Target, thioredoxin from Gammaproteobacteria: MIIACPGCNSLNRLPPDKPAQQANCGKCKQPLFQGKALELSSSNFAAHAQKSELPLVVDFWASWCGPCQSFAPVFSQAASELEPYFRFGKINTEQQQALAAQFNIRSIPTLMVFKQGKVVAQQAGAFPKQAFYQWLSQYK

Starting minibinder: HYFDENVDRARLRRLEREFRRRKEEFERSGASVEEGRAYLRESIEELRRVGLRSLYEEFSRNFDALKSPLIVRLFFANMLQYMREALGIPQ

Co-folded model of the target and the binder:
């Protein structure tokens, strides 16, 4: 399995028999799974959404958006609990307007699931935790 | 999630209808950021007048974020969502 490093974005081959908790990046030596959502930008998006074989869950948000801030703890908890099944990333729409426009973001929060560079799921609005985990389970 | 009293529901329903129309117009026509900001400022003031003081304060605090067509569009979408929630309209 080819996985992008959450720290340096370098691609790593993870052997099928190696436990995910023991996998470190060959370039920067950081763990490949740190249980944290990463910050996505135009500079690293392709590495995680297209080149990495791990499904990517994206939260499009902004600091002025109350519902986005209320959902953030649910998203962070999912990142800590559902790795290594998914990579979790956040796109700040104020800082990454071109990325938001590329995906035609019309409201926030918006959640997307990427597999192999393709959007396989999209949901406008936030979820309660149980509903969010159930929704994600469809894309493992 | 806002606790407001004495909401003028008839006035709020009229505001929601006009706001939805103006949002669609902004999204379709590519109206300027300045035109969008001007209308949003007026609509925020109307939130106070209809009795949605918590929403008035929330959107007033964040008004300075309105610097681009994308952010204006997203602000419209979120304000409309809150108005409809206050009216009990399904999302």
């Amino acid at each position: 399995m080819i996985i992008a490093c959450p720290g340096c974005n370098s691609l790593n081959r993870l052997p099928p028999d190696k436990p995910a908790q023991q996998a470190n990046c060959g370039k920067c030596k950081q763990p490949l799974f740190q249980g944290k959502a990463l910050e996505l930008s135009s500079s690293n998006f392709a590495a995680h959404a297209q080149k990495s074989e791990l499904p990517l869950v994206v939260d499009f948000w902004a600091s002025w958006c109350g519902p986005c801030q209320s959902f953030a703890p649910v998203f962070s908890q999912a990142a800590s609990e559902l790795e290594p099944y998914f990579r979790f990333g956040k796109i700040n729409t104020e800082q990454q307007q071109a990325l938001a426009a590329q995906f035609n973001i019309r409201s926030i929060p918006t959640l997307m699931v990427f597999k192999q560079g393709k959007v396989v799921a999209q949901q406008a609005g936030a979820f309660p935790k149980q509903a969010f985990y159930q929704w994600l389970s469809q894309y493992k | 999630h806002y606790f407001d009293e004495n909401v003028d529901r008839a006035r709020l329903r009229r505001l929601e209808r006009e706001f939805r129309r103006r949002k669609e117009e902004f999204e379709r026509s590519g109206a300027s950021v300045e035109e969008g900001r001007a209308y949003l400022r007026e609509s925020i003031e109307e939130l106070r007048r209809v009795g949605l003081r918590s929403l008035y304060e929330e959107f007033s605090r964040n008004f300075d974020a309105l610097k681009s067509p994308l952010i204006v569009r997203l602000f419209f979408a979120n304000m409309l969502q809150y108005m409809r929630e206050a009216l009990g309209i399904p999302q």

All structures and binding effects described here are predicted by computation, not measured in a laboratory.

## Variant 1

What does N62L+L74Y do to the starting binder?

Prediction: It is inferior by the score. Binder helix 3 loses a polar amide and helix 4 gains a bulky ring. Neither design docks convincingly, so contacts cannot explain the loss.

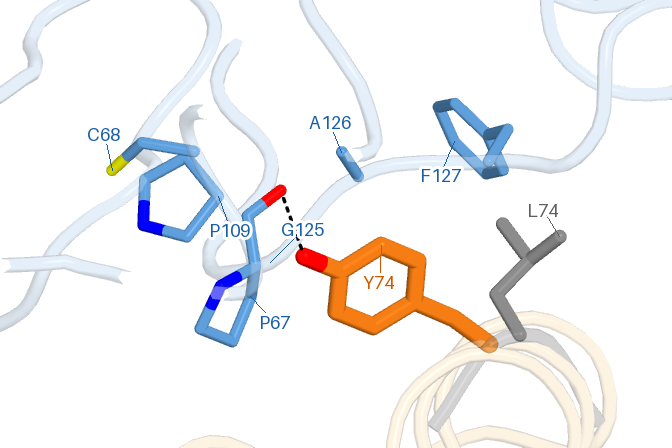
L74Y near target P67, C68 and F127, with the old binder laid onto the new pose (old side chain gray, new orange, target residues blue). The close-ups each come from a single predicted structure, whose polar contacts are dashed; the description keeps to bonds found in a majority of the models.

## Variant 2

How does the start fare with E58A+L74Y+F75L?

Prediction: A weaker binder is expected. Helix 3 sheds a charge, while a leucine and an aromatic effectively trade places in helix 4. The binding position remains uncertain.

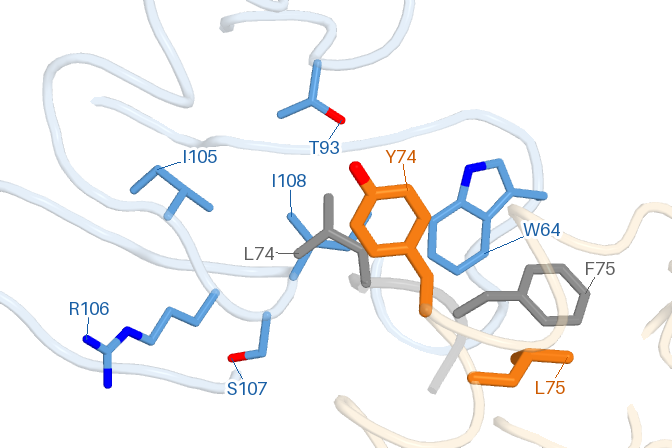
L74Y and F75L with target W64, T93 and I105 to I108.

## Variant 3

What about E58Q+L70M+F75V?

Prediction: This is a predicted loss. Helix 3 again loses its charge at 58, and helix 4 takes a flexible methionine and a small, branched valine. There is no dependable interface to interpret.

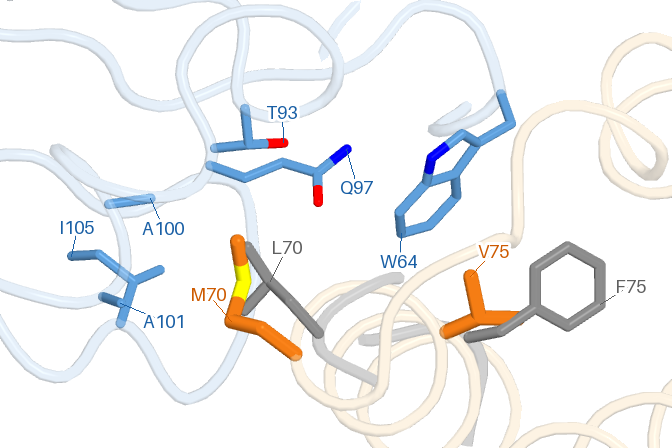
L70M and F75V with target W64, Q97, A100 and I105.

## Variant 4

What happens with N62Q+L74H+Y82E?

Prediction: The combination is predicted to be harmful. It lengthens an amide in helix 3 and makes helix 4 more polar, without settling the binder in place. The start remains the running best.

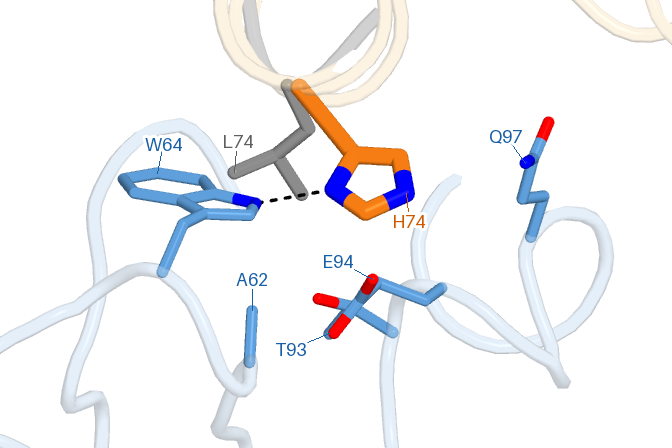
L74H near target W64, T93, E94 and Q97, with the old binder laid onto the new pose.

## Variant 5

How does E27D+S68T+Y82E compare with the start?

Prediction: It is a predicted gain and becomes the running best. The binder now docks in a defined position. Its loop residue T68 rests against target Q97 and hydrogen-bonds to it, as suits a hydroxyl beside an amide. Binder E82, in helix 4, meets target P67, while D27, in helix 1, has no consistent partner. No substitution can claim sole credit, and Y82E was also in the inferior variant 4.

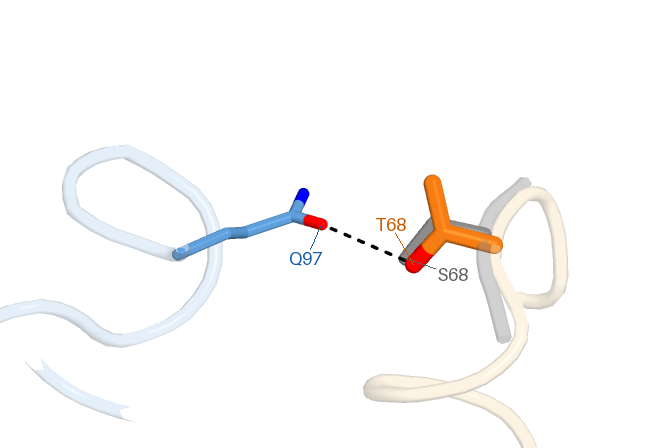
S68T with target Q97.

## Variant 6

What does E58H+L70Y+I71L do to the running best?

Prediction: It is expected to be a weaker binder. Binder H58 trades the glutamate's hydrogen bond to the target's G66 backbone for one to the W64 backbone. Binder Y70 reaches beyond target Q97 to A100 and I105, hydrogen-bonding to the latter's backbone. But binder L71 gives up the isoleucine's contact with target W64, and the unchanged L74 leaves target T93, I105 and I108. That lost packing may outweigh the tyrosine's new contacts.

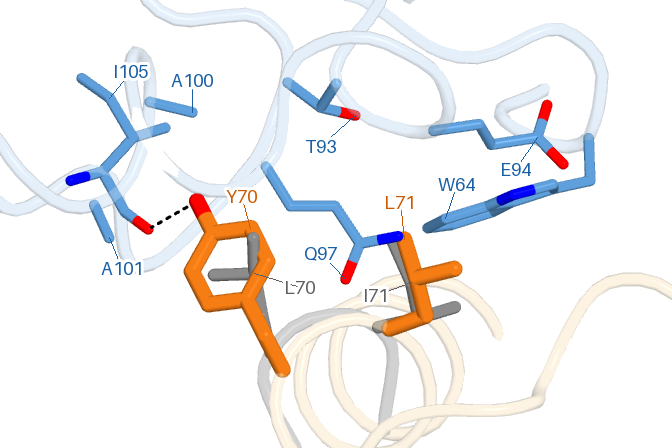
L70Y and I71L with target W64, E94, Q97, A100 and I105.

## Variant 7

What follows from K67E+L70E, in the binder's loop and helix 4?

Prediction: A large predicted loss follows, and docking becomes unreliable. Binder K67 had no regular partner, but L70 lay against target Q97. Losing that nonpolar surface, or adding negative charge in the region facing target E94, could be responsible.

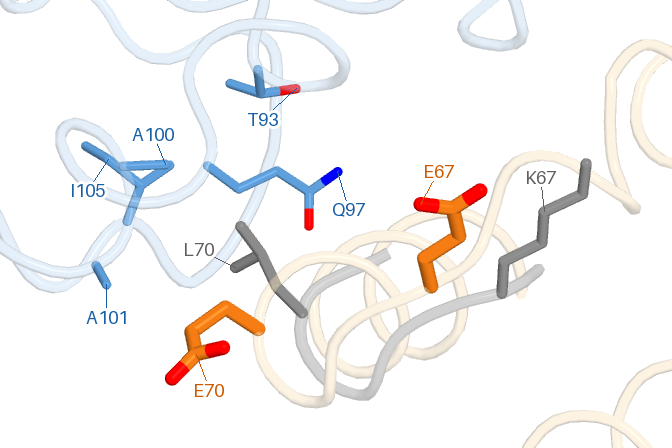
L70E and K67E with target T93, Q97, A100 and I105.

## Variant 8

How does N62Y+L74I+E82D fare?

Prediction: It is far inferior by the score, with no trustworthy placement. Binder L74 had nestled among target W64, T93 and I105 to I108, where isoleucine's different branching may fit poorly. However, the substitutions also alter binder N62, against target W64, and shorten E82, against target P67.

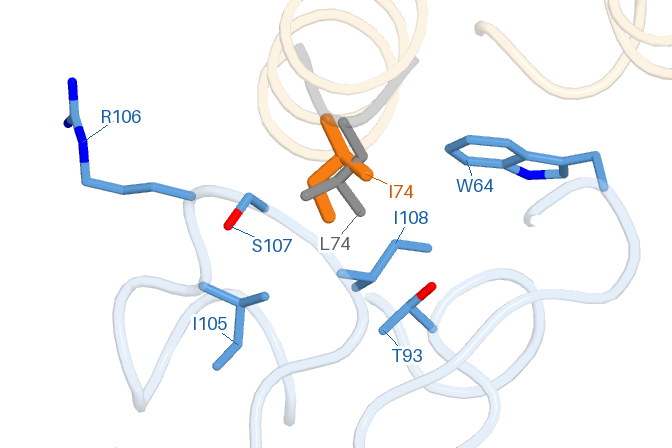
L74I with target W64, T93 and I105 to I108.

## Variant 9

What is the effect of I71D+R73Y+Q81L, all in helix 4?

Prediction: The set is predicted to be harmful. Binder I71 lay against target W64, E94 and Q97, whereas D71 only hydrogen-bonds to W64. Binder Y73 leans on target R106, which the arginine merely grazed, and position 81 stays peripheral. Despite new contacts from binder N62, L66 and L70, T68 loses target Q97 and A77 loses target S107. An acid may be a poor replacement for nonpolar packing beside target E94.

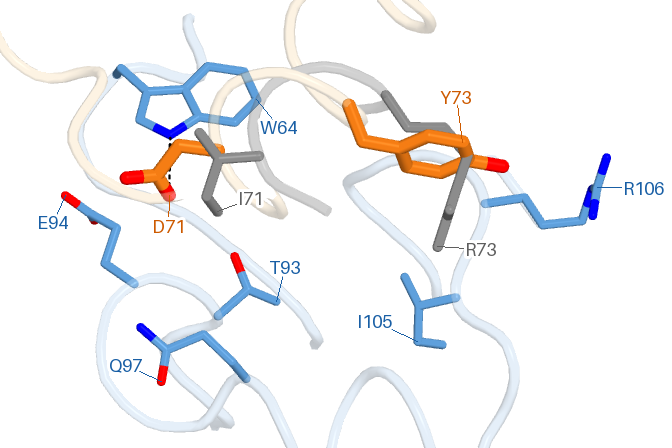
I71D and R73Y with target W64, E94, Q97 and R106.

## Variant 10

What does N62Y+I71S+L74D do?

Prediction: A much weaker binder is expected, and it no longer docks convincingly. All three original residues touched target W64. Serine removes hydrophobic bulk, and aspartate puts a charge where leucine met target I105 and I108. Burying that charge would probably be costly.

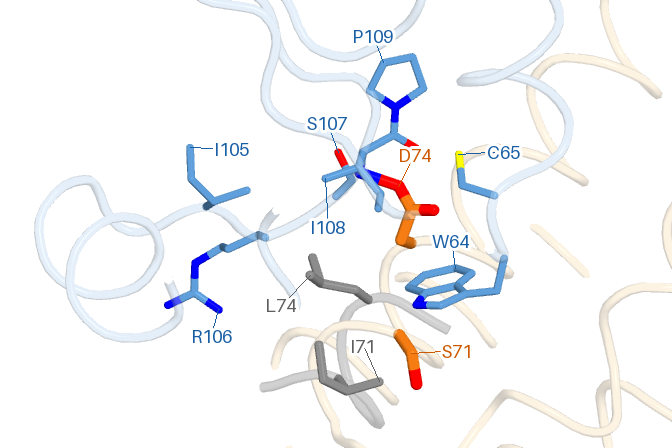
L74D and I71S with target W64, C65 and I105 to P109.

## Variant 11

How does helix 4 respond to L70W+I71R+A77R?

Prediction: The predicted loss is large, and the binder's placement becomes uncertain. Binder L70 and I71 sat against target Q97, and A77 against target S107. Every replacement is bigger, so crowding is plausible, as is repulsion between the added arginines and target R106.

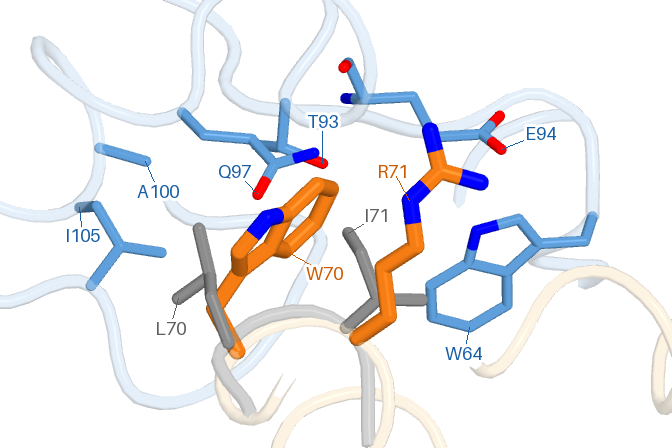
L70W and I71R near target W64, E94 and Q97, with the variant laid onto the earlier design's pose.

## Variant 12

What about A65K+F76L, in helices 3 and 4?

Prediction: The pair is predicted to be helpful and is carried forward. Binder K65 brushes target W64 and E94, as the alanine did, and now S63 too. Its positive charge may suit E94, though no salt bridge appears. Binder position 76 stays off the interface, while N78 gains contact with target C65. These modest changes leave the cause unclear.

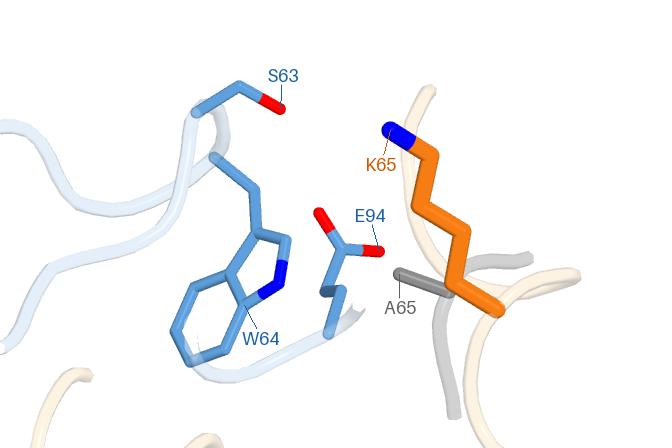
A65K with target S63, W64 and E94.

## Variant 13

How does D27E+F75Y+E82K compare with the running best?

Prediction: It is far inferior by the score and lacks a reliable docking position. Binder F75 lay against target W64, where an added hydroxyl may be unwelcome. The variant also reverses the binder's charge beside target P67 and lengthens D27, which skimmed target R106, so the blame cannot be assigned.

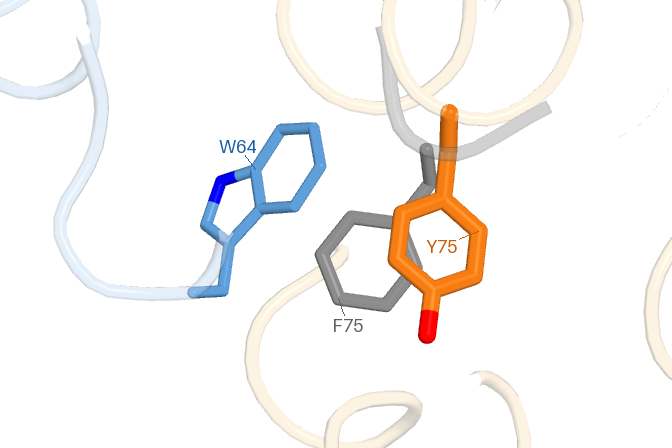
F75Y with target W64.

## Variant 14

What happens with N62P+T68I+E82A?

Prediction: This is a large predicted loss, leaving no dependable interface. Proline may distort binder helix 3 where N62 met target W64. Isoleucine lacks the hydroxyl that binder T68 offered target Q97, and alanine removes most of the side chain that reached target P67.

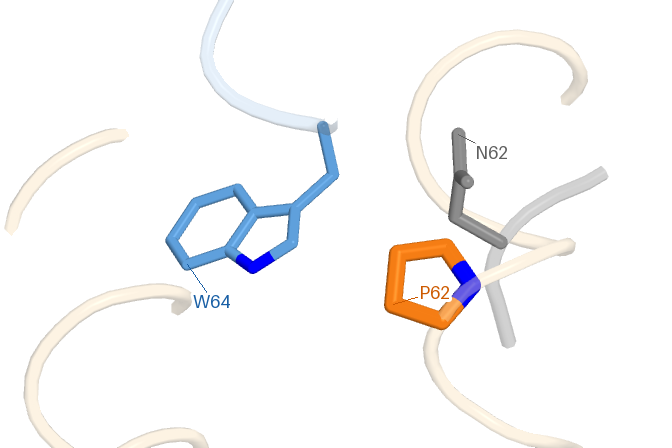
N62P with target W64.

## Variant 15

What does K23L+S54H+N78S do?

Prediction: A stronger binder is expected, and it becomes the running best. Binder positions 23 and 54, in helices 1 and 3, stay clear of the target. In helix 4, the smaller S78 keeps target W64 but releases C65, and binder R73 gains a hydrogen bond to the target's R106 backbone. Serine may let the helix settle better, but its effect is not isolated.

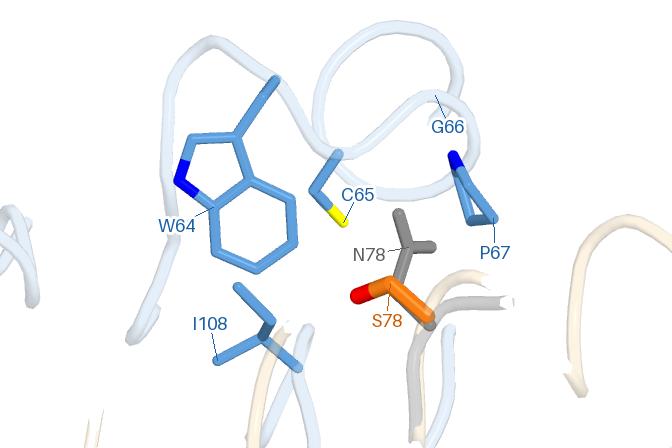
N78S with target W64, C65, G66, P67 and I108.

## Variant 16

How does E35A+L66A+M83I fare?

Prediction: It is superior by the score, and all three substitutions are kept. These positions, in helix 2, a loop and helix 4, have no lasting contact with the target before or after. Binder F59 newly meets target W64, which suggests an indirect effect through the binder's own packing.

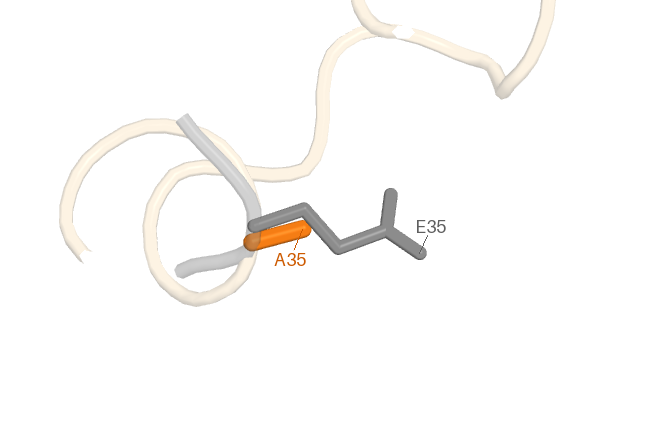
E35A, with no target residue close enough to be drawn.

## What the predictions favor

Variant 16 is the overall best, far superior to the start by the score and with a confidently modelled interface: HYFDENVDRARLRRLEREFRRRLEEFDRSGASVEAGRAYLRESIEELRRVGLRHLYEEFSRNFDKAKTPLIVRLFLASMLQEIREALGIPQ

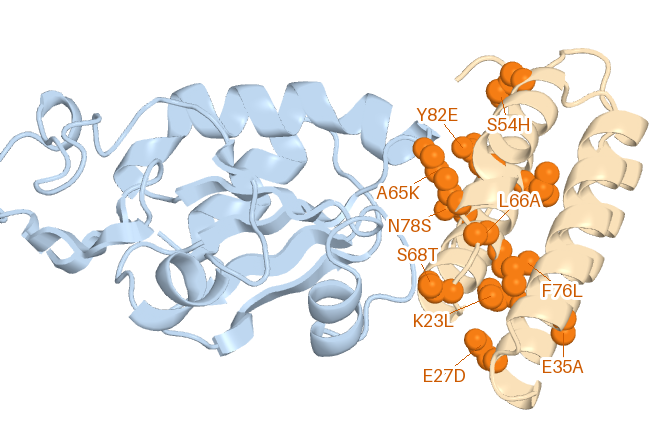
The final complex, with the target pale blue, the binder pale orange and side chains that differ from the start as orange spheres.

The predictions favor a hydrophobic face on binder helix 4. Binder L74 is central, fitting among target W64, T93 and I105 to I108. The binder's medium-sized aliphatic residues L70 and I71 cover target Q97, extending to A100 and E94 respectively. Target W64 is also enclosed by the binder's aromatic F59 and F75 and its polar E58, N62 and S78, while the small binder A77 fits against target S107.

Around that face, the predictions favor specific polar partners. Binder T68 hydrogen-bonds to target Q97, and binder D27 forms a salt bridge with target R106. Binder R73 holds the backbone of R106 despite their like charges, and binder E82 rests against target P67.

The predictions argue against charges at binder positions 70, 71 and 74, large aromatics at 70, reshaping L74 or F75, proline at 62 and losing the hydroxyl at 68. Every variant combines substitutions, so these are patterns across variants and not isolated effects.